The target is guanylate kinase from leotiomyceta.

Target sequence: MASELPTDRRPLVISGPSGVGKGTLFKLLFQRHPDTFTLSVSHTTRGPRAGEQDGVDYHYVTKDAFRDLIAHDGFVEHAQFGDNLYGTSKKTIADQTAKGKVVVLDIEMEGVKQVQKSDMDARYVFVAPPSADELERRLRGRGTESEASIQKRLTQAKVELAYAETGVHDKVIINEDLETAYKELEDFVYKA

Starting binder: SSEELVRAIYEEIIEGSGREDELFDENGELKREAMKKILSRWFSEEEVEEIIRRLERLVKESQ

Computed backbone of the complex, before any changes:
């Protein structure tokens, strides 16, 4: 049941607001199908932190190398976060696809817009919380962030949720119960 | 803030979206029902009305 390759092997774009539990869904997908799916390793201009490895956590590149990739249309999406650039390379996706993997892109709204405008044929899944109140509750769960920081994250999340309501995704999964949400993801991915 | 939210919705969802026929009528005015559909699940009815009213103002100012 769990180890077959899906018929549809296009890259899988998964997005959803911070705090929705998207990462846990990825981990279950990879754990239950260990030879089938792989996360696309992003390029970044930031330096590696302690314990990070090139080609595993990120492809660490200089700003000049990153801009060269932009100039040669080497990314399906890229964005700036703080002083650093992040992007998903076409080569990474192609290399992993050639190995027989379904490549998973974990990207945010701006990246989704870019991939949709590109010539890459992908499937789009959005992971949503059951409600705005539940999202806020999940974002506040540690109690260590300032009210200003929480409100900024909540605002950003609500904009992304509103964007999803425009109908840009092939599947929307409400993550209320983890196993239920996971089964919806698995069923979607393996659907012919 | 509510001003930041309204500006983000304008910038991320409306401006340059490629959805102008879905979001604006023939007179260049924002379609309220289209915006309600996008916003109503995640915002209260009061928030939706205020967001739309402020979006209408931003659209007029950008014209």
């Amino acid at each position: 049941m769990a180890s077959e390759l899906p018929t549809d092997r296009r890259p899988l774009v998964i997005s959803g607001p911070s705090g929705v539990g998207k990462g846990t869904l990825f981990k279950l997908l990879f754990q239950r199908h260990p030879d089938t799916f792989t996360l696309s390793v992003s390029h970044t201009t930031r330096g590696p932190r302690a314990g990070e490895q090139d080609g595993v956590d990120y492809h660490y590149v200089t700003k000049d190398a990153f801009r060269d990739l932009i100039a040669h249309d080497g990314f399906v999406e890229h964005a700036q976060f703080g002083d650093n650039l992040y992007g998903t390379s076409k080569k990474t996706i192609a290399d992993q696809t050639a190995k027989g993997k379904v490549v998973v892109l974990d990207i945010e709204m701006e990246g989704v817009k870019q991939v949709q405008k590109s010539d890459m044929d992908a499937r789009y899944v959005f992971v949503a919380p059951p409600s705005a109140d539940e999202l806020e509750r999940r974002l506040r769960g540690r109690g260590t962030e300032s009210e200003a920081s929480i409100q900024k994250r909540l605002t950003q999340a609500k904009v992304e949720l509103a964007y999803a309501e425009t109908g840009v995704h092939d599947k929307v999964i409400i993550n209320e119960d983890l196993e239920t949400a996971y089964k919806e993801l698995e069923d979607f991915v393996y659907k012919a | 803030s509510s001003e930041e939210l309204v500006r983000a919705i304008y910038e991320e969802i409306i401006e340059g979206s490629g959805r102008e026929d879905e979001l604006f009528d023939e007179n260049g005015e924002l379609k309220r029902e289209a915006m309600k559909k996008i916003l109503s699940r995640w915002f209260s009815e009061e928030e939706v009305e205020e967001i739309i009213r402020r979006l209408e103002r931003l659209v007029k100012e950008s014209q």

All structures and binding outcomes here are predictions from a modelled interface, not measurements.

## Trial 1: R41Y and W42Q

Problem: With the starting binder as the template, what do R41Y and W42Q do in helix 3?

Solution: The pair is predicted to destabilize the complex. Binder W42 lies against target A128, P129, S131, A132, L161 and E165 and hydrogen bonds to E165, which also forms a salt bridge with binder R41. Y41 and Q42 bond instead to the target backbone at P129 and K158, respectively. The smaller glutamine covers much less surface, a plausible cost, though either edit could be responsible. Both are dropped.

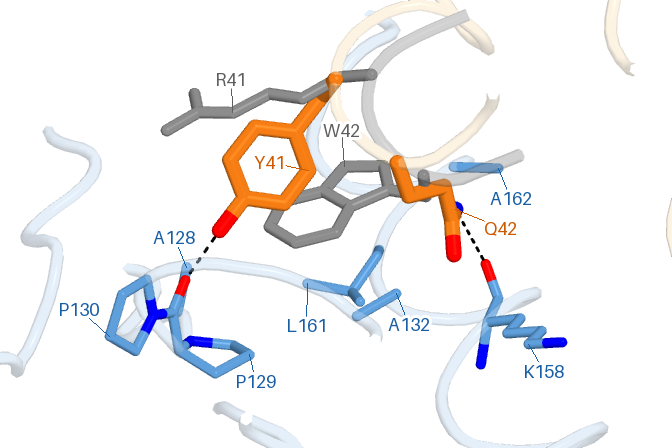
R41Y and W42Q near target P129, K158 and L161, with old side chains in gray, new ones in orange and target residues in blue. These views use one predicted model apiece and draw its polar contacts as dashes; the description keeps to bonds found in a majority of the models.

## Trial 2: E12Q

Problem: What happens when E12Q removes a negative charge from binder helix 1?

Solution: Predicted affinity is higher. Binder E12 forms a salt bridge with target K113 but also sits near the negatively charged target E110. Q12 gives up the bridge, keeps the contacts with target M109 and V159 and a backbone hydrogen bond with K113, and adds a hydrogen bond to Q156. Relief from charge repulsion probably outweighs the lost bridge. E12Q joins the template.

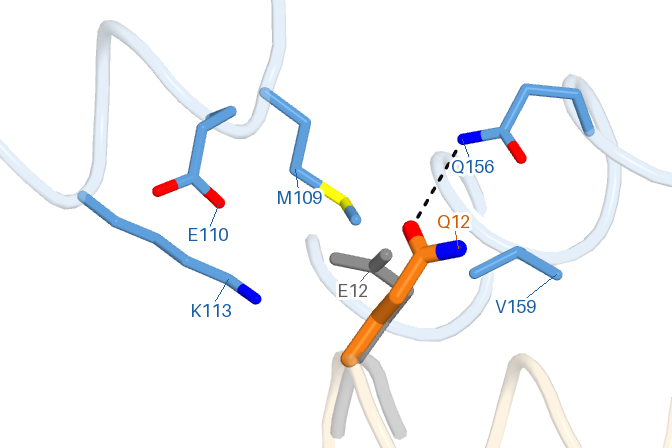
E12Q among target M109, E110, K113, Q156 and V159.

## Trial 3: R19H and E47W

Problem: How does the binder fare with R19H in helix 2 and E47W in helix 4?

Solution: It scores below the template, which stays as it is. Binder R19 rests on target T166 and hydrogen bonds to its backbone, whereas H19 only grazes target V168. Binder E47 brushes target K158, and W47 finds no lasting partner. Histidine may be too short to reach T166, but the two edits cannot be separated here.

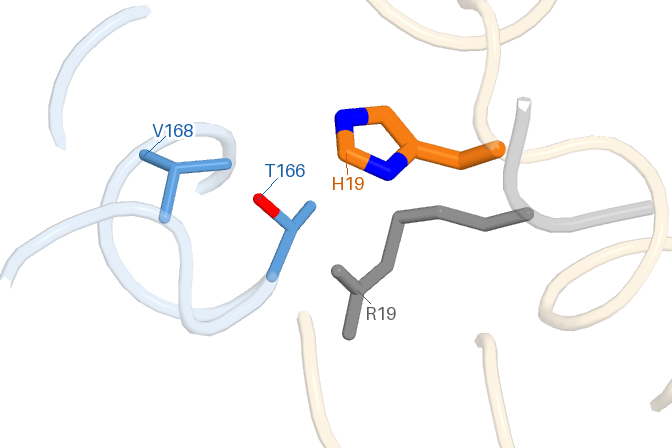
R19H beside target T166 and V168.

## Trial 4: Q12V and W42Y

Problem: What comes of pairing Q12V in helix 1 with W42Y in helix 3?

Solution: The result is a large predicted loss, and neither edit is kept. In the template, binder Q12 meets target M109, K113 and V159, while W42 spans the patch around target P129, L161 and E165. The edited binder cannot be placed reliably on the target, so there are no new contacts to explain the result.

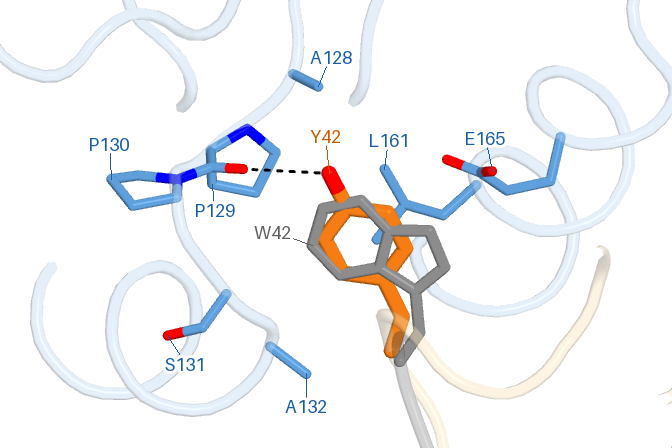
W42Y with target A128, P129, A132, L161 and E165.

## Trial 5: K37N and W42F

Problem: How do K37N and W42F, both in helix 3, affect the complex?

Solution: They are computed to be strongly unfavorable and are discarded. Binder K37 has only a marginal contact with target E165, which N37 does not sustain. F42 still reaches target A128, L161 and E165, and adds P130, I174 and a backbone-to-backbone bond with A132. However, it no longer packs against target P129, S131 or A132, and its ring cannot donate a hydrogen bond to E165. Binder Q12 also loses target V159. W42F is the likelier cause, though it is not isolated.

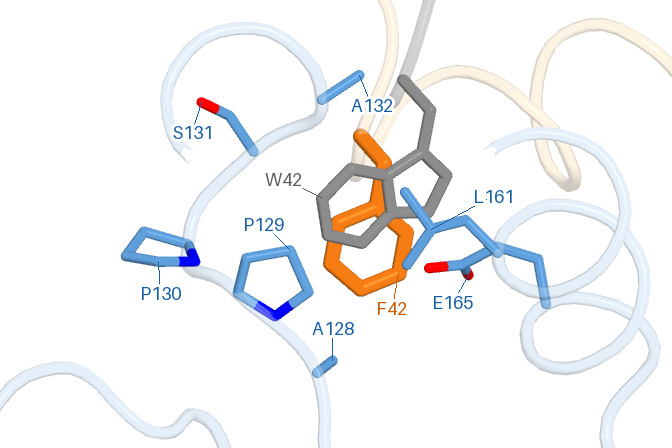
W42F near target A128, P129, P130, L161 and E165.

## Trial 6: R19K

Problem: What does R19K, an exchange of positive side chains, do in helix 2?

Solution: It is predicted to stabilize the complex. Binder K19 touches target T166 and bonds to its backbone just as arginine does, so the local contacts do not explain the gain. Elsewhere, binder S17 meets target T166, W42 meets target K158, and E47 forms a salt bridge with that lysine, while R41 loses its packing against target E165. The slimmer side chain may let the binder settle differently. R19K is carried forward.

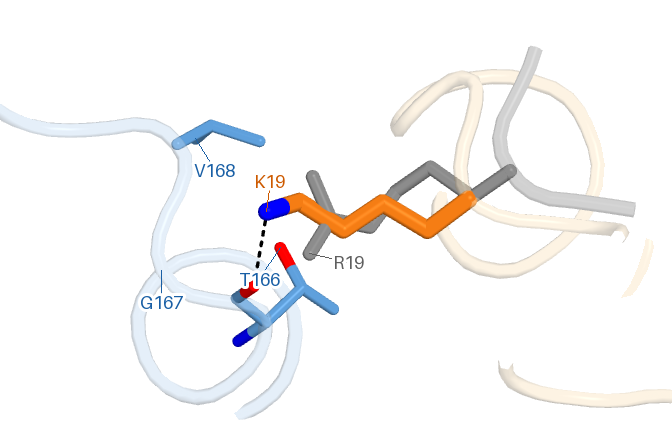
R19K beside target T166, G167 and V168.

## Trial 7: K19R and E47R

Problem: What if K19R restores arginine in helix 2 while E47R reverses a charge in helix 4?

Solution: Predicted affinity is far lower, so the template stands. Binder R19 retains the contacts with target T166, but R47 loses the salt bridge to target K158. The contacts of binder S17 with target T166 and of W42 with target K158 also disappear. Undoing R19K probably accounts for part of the loss, and a positive charge near K158 may add to it.

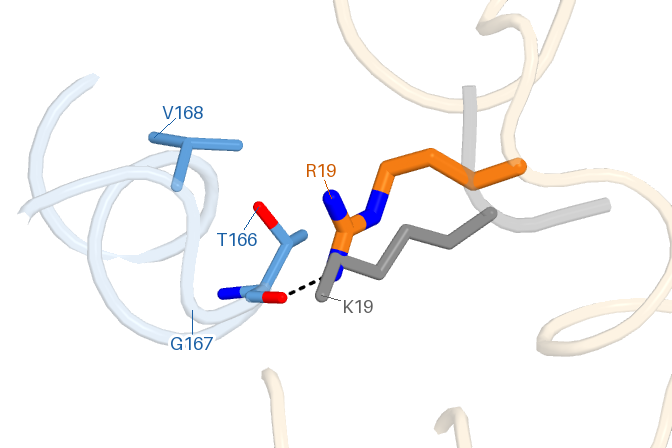
K19R beside target T166, G167 and V168.

## Trial 8: A8Y

Problem: How does A8Y, which puts a large ring on helix 1, compare with the template?

Solution: It scores about the same and is not adopted. Binder A8 just skims target V159, while Y8 lies against both Q156 and V159. Binder I9 also reaches V159, and Q12 gains a hydrogen bond to target K113. Extra contacts do not automatically raise predicted affinity.

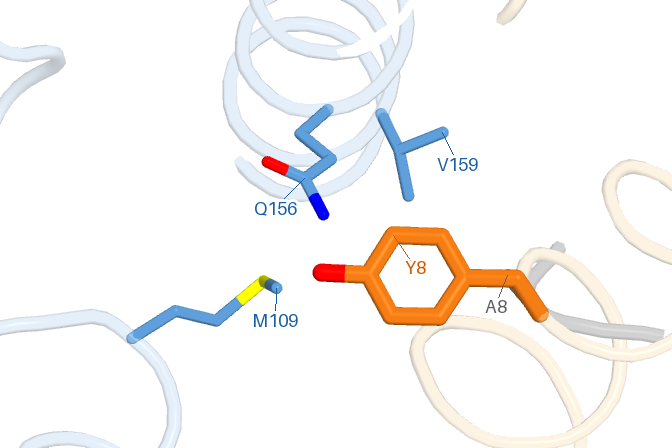
A8Y near target M109, Q156 and V159.

## Trial 9: A8G

Problem: What happens when A8G removes the side chain at the same position?

Solution: The edit brings a predicted loss, and alanine stays. Both residues make only glancing contact with target V159. Elsewhere, binder I13, S17 and W42 lose contacts with target V159, T166 and K158, respectively, although Q12 gains a bond to target K113. Flexible glycine may loosen helix 1, which alanine and tyrosine both support better.

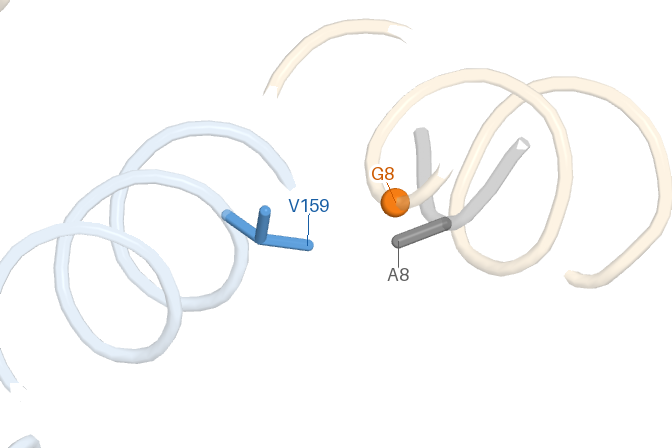
A8G next to target V159.

## Trial 10: E47Q

Problem: What is the effect of neutralizing a helix 4 charge with E47Q?

Solution: Predicted affinity is essentially unchanged, and the template keeps E47. The salt bridge to target K158 gives way to a faint contact from binder Q47. That bridge therefore seems to contribute little, as is common for charge pairs that compete with water, and it is unlikely to explain the gain from R19K.

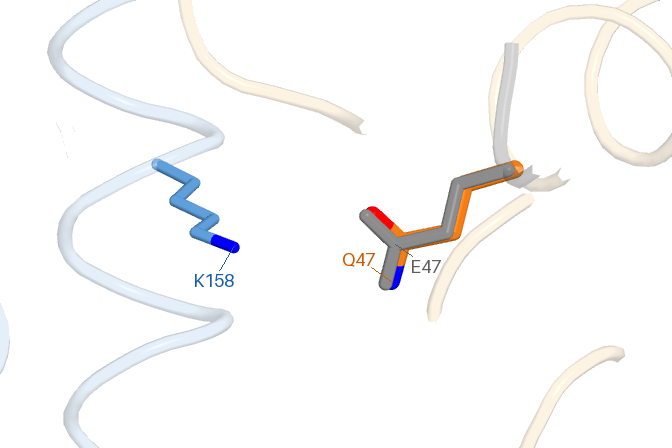
E47Q next to target K158.

## Trial 11: I38T

Problem: How does the complex respond to I38T, a smaller, polar residue in helix 3?

Solution: The edit is predicted to destabilize it greatly and is set aside. Binder I38 covers target A162 and T166, while T38 reaches only A162. Binder K19 also loses its hydrogen bond to the target T166 backbone. The methyl groups of these target residues probably need a larger, fully nonpolar partner.

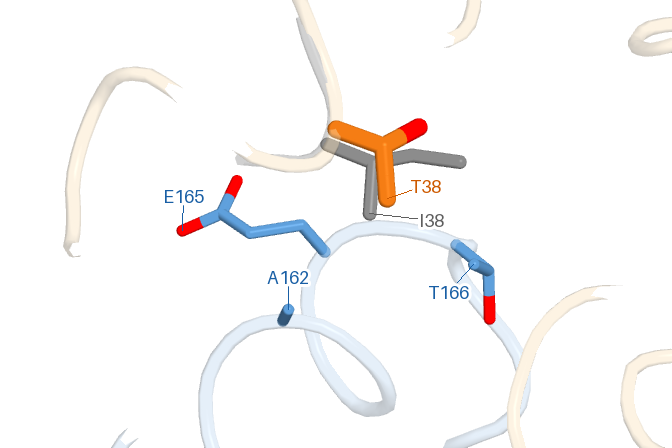
I38T facing target A162, E165 and T166.

## Trial 12: I38V

Problem: What about I38V, which shortens that side chain but keeps it nonpolar?

Solution: This variant scores below the template, so I38 remains. Binder V38 still touches target A162 and T166, but K19 loses its bond to the target backbone and W42 loses target K158. Valine resembles threonine in shape yet costs less, suggesting that both size and nonpolar character matter here.

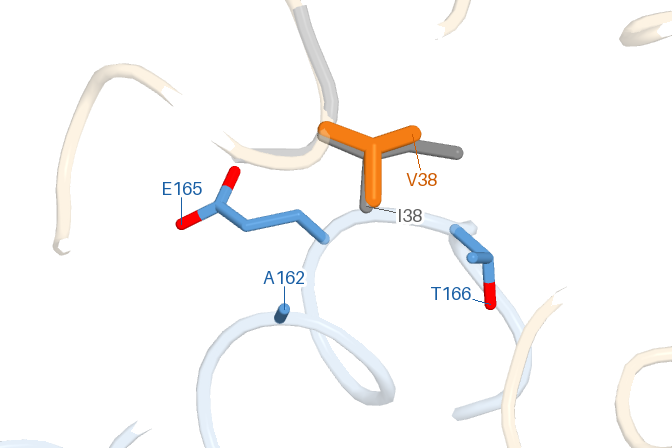
I38V facing target A162, E165 and T166.

## Trial 13: Q12W

Problem: What does the bulky Q12W edit do in helix 1?

Solution: It is computed to be roughly neutral and is not kept. Binder W12 retains target M109 and V159 and leans against E110 and K113, without glutamine's backbone bond to K113. Meanwhile, binder I13 loses target V159, and K19 loses its bond to target T166. These changes may cancel out.

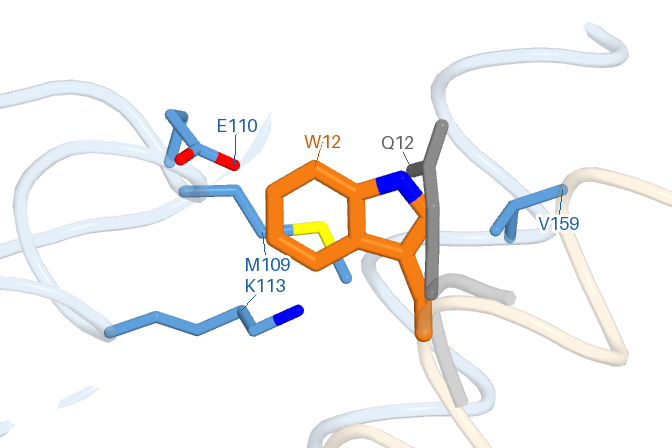
Q12W among target M109, E110, K113 and V159.

## Trial 14: Q12I

Problem: How does Q12I, a branched nonpolar replacement, fare at that position?

Solution: It scores level with the template, which keeps Q12. Binder I12 holds on to target M109 and V159, drops the backbone bond with K113 and adds Y163. Binder F43 also reaches target V159. Position 12 appears to accept quite different uncharged side chains, consistent with charge being glutamate's drawback.

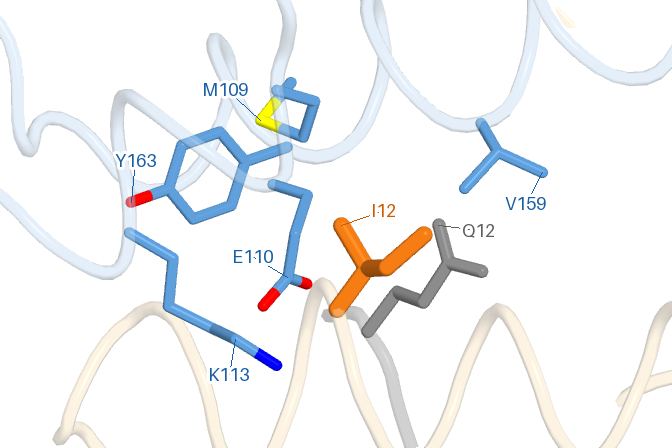
Q12I among target M109, K113, V159 and Y163.

## Trial 15: W42Y

Problem: What does W42Y do in helix 3 on its own?

Solution: It produces a large predicted loss, so tryptophan stays. Binder W42 contacts target P129, S131, A132, K158, L161 and E165. Y42 packs against only S131 and L161, and hydrogen bonds to the P129 backbone in place of E165. Binder S17 and E47 also lose their links to target T166 and K158. Tryptophan's broad ring and its bond to E165 seem hard to replace, and this edit alone could account for trial 4.

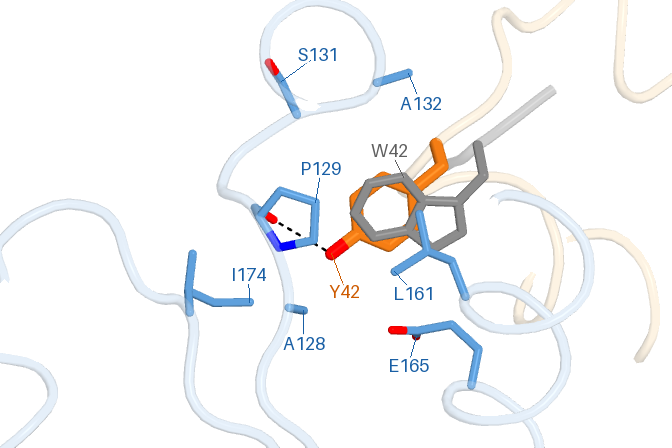
W42Y near target P129, S131, A132, L161 and E165.

## Trial 16: Q12N and I13V

Problem: What happens when Q12N and I13V shorten neighboring side chains in helix 1?

Solution: The pair gives a predicted gain, and both edits enter the template. Binder N12 keeps target M109 and V159, with a side-chain hydrogen bond to K113 replacing the backbone one. Binder V13 keeps target A162 and Y163 but releases V159, which binder A8 now meets more closely. The bond from binder K19 to target T166 is lost, as are W42's packing and E47's salt bridge with target K158. Helix 1 may fit more snugly, but the contacts are mixed and neither edit can take sole credit.

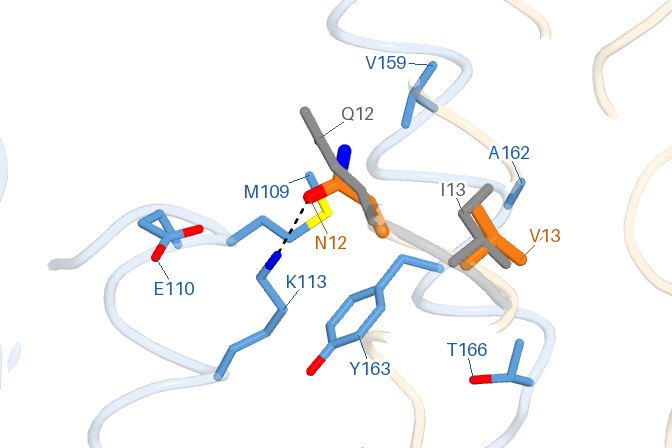
Q12N and I13V with target M109, K113, V159, A162 and Y163.

## Trial 17: K19D and W42Y

Problem: How does this template respond to K19D in helix 2 with W42Y in helix 3?

Solution: The combination is computed to be highly unfavorable and is dropped. Binder K19 rests on target T166, but D19 has no stable contact, and binder S17 loses T166 too. Y42 again bonds to the target P129 backbone, giving up tryptophan's bonds to K158 and E165. Because W42Y is so costly alone, the share due to K19D is unclear.

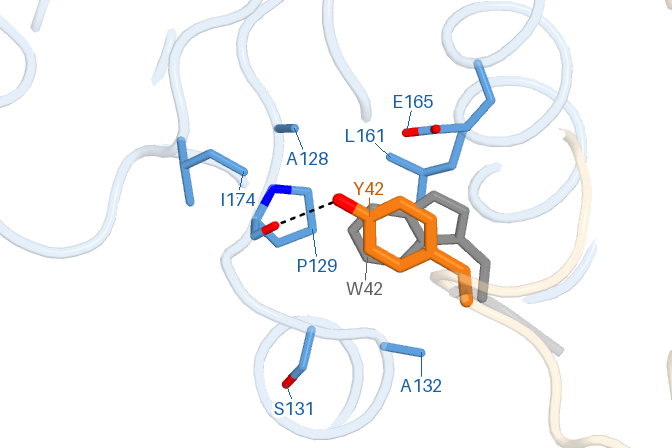
W42Y beside target P129, S131, A132, L161 and E165.

## Trial 18: L5F and F43L

Problem: What comes of L5F in helix 1 together with F43L in the loop after helix 3?

Solution: Predicted affinity is lower, and the template is retained. Binder L5 touches target T155, while F5 extends to K158 and V159 as well. Binder L43 meets target K158 as phenylalanine does, and I9 gains target V159, but W42 loses its backbone bond with K158. A disturbance around W42 may outweigh the added packing, though neither edit is tested alone.

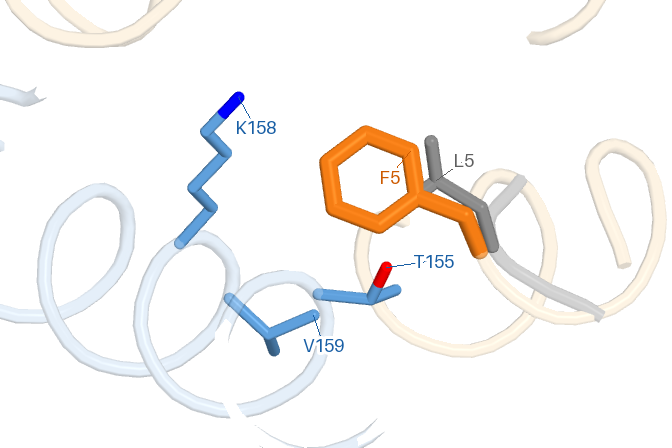
L5F near target T155, K158 and V159.

## The final design

The best design comes from trial 16 and scores far above the start in predicted affinity. Its net edits are E12N, I13V and R19K.

Final binder: SSEELVRAIYENVIEGSGKEDELFDENGELKREAMKKILSRWFSEEEVEEIIRRLERLVKESQ

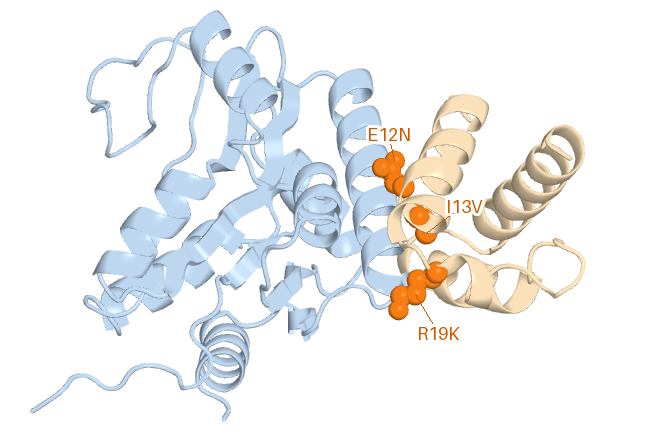
The final complex, with the target in pale blue, the binder in pale orange and side chains that differ from the start as orange spheres.

## What this target wants

The predictions favor tryptophan at binder position 42, spread over target P129, S131, A132 and L161 and hydrogen bonded to E165. Every variant that replaces it scores lower. At position 38 they favor isoleucine against target A162 and T166, with valine costly and threonine much more so. Binder R41 supplies a salt bridge to target E165, while L5 and F43 touch target T155 and K158, although none of the three is tested alone.

On helix 1, the predictions favor an uncharged residue at position 12, against target M109 and V159 and near E110. The best combination tried is asparagine there with valine at 13, facing target A162 and Y163. At binder position 19, lysine is preferred to arginine beside target T166.

The predictions argue against shrinking binder positions 38 or 42, a negative charge at 12, glycine at 8 and possibly a positive charge at 47. Extra bulk at 8 or 12 and the salt bridge from E47 bring no clear predicted benefit.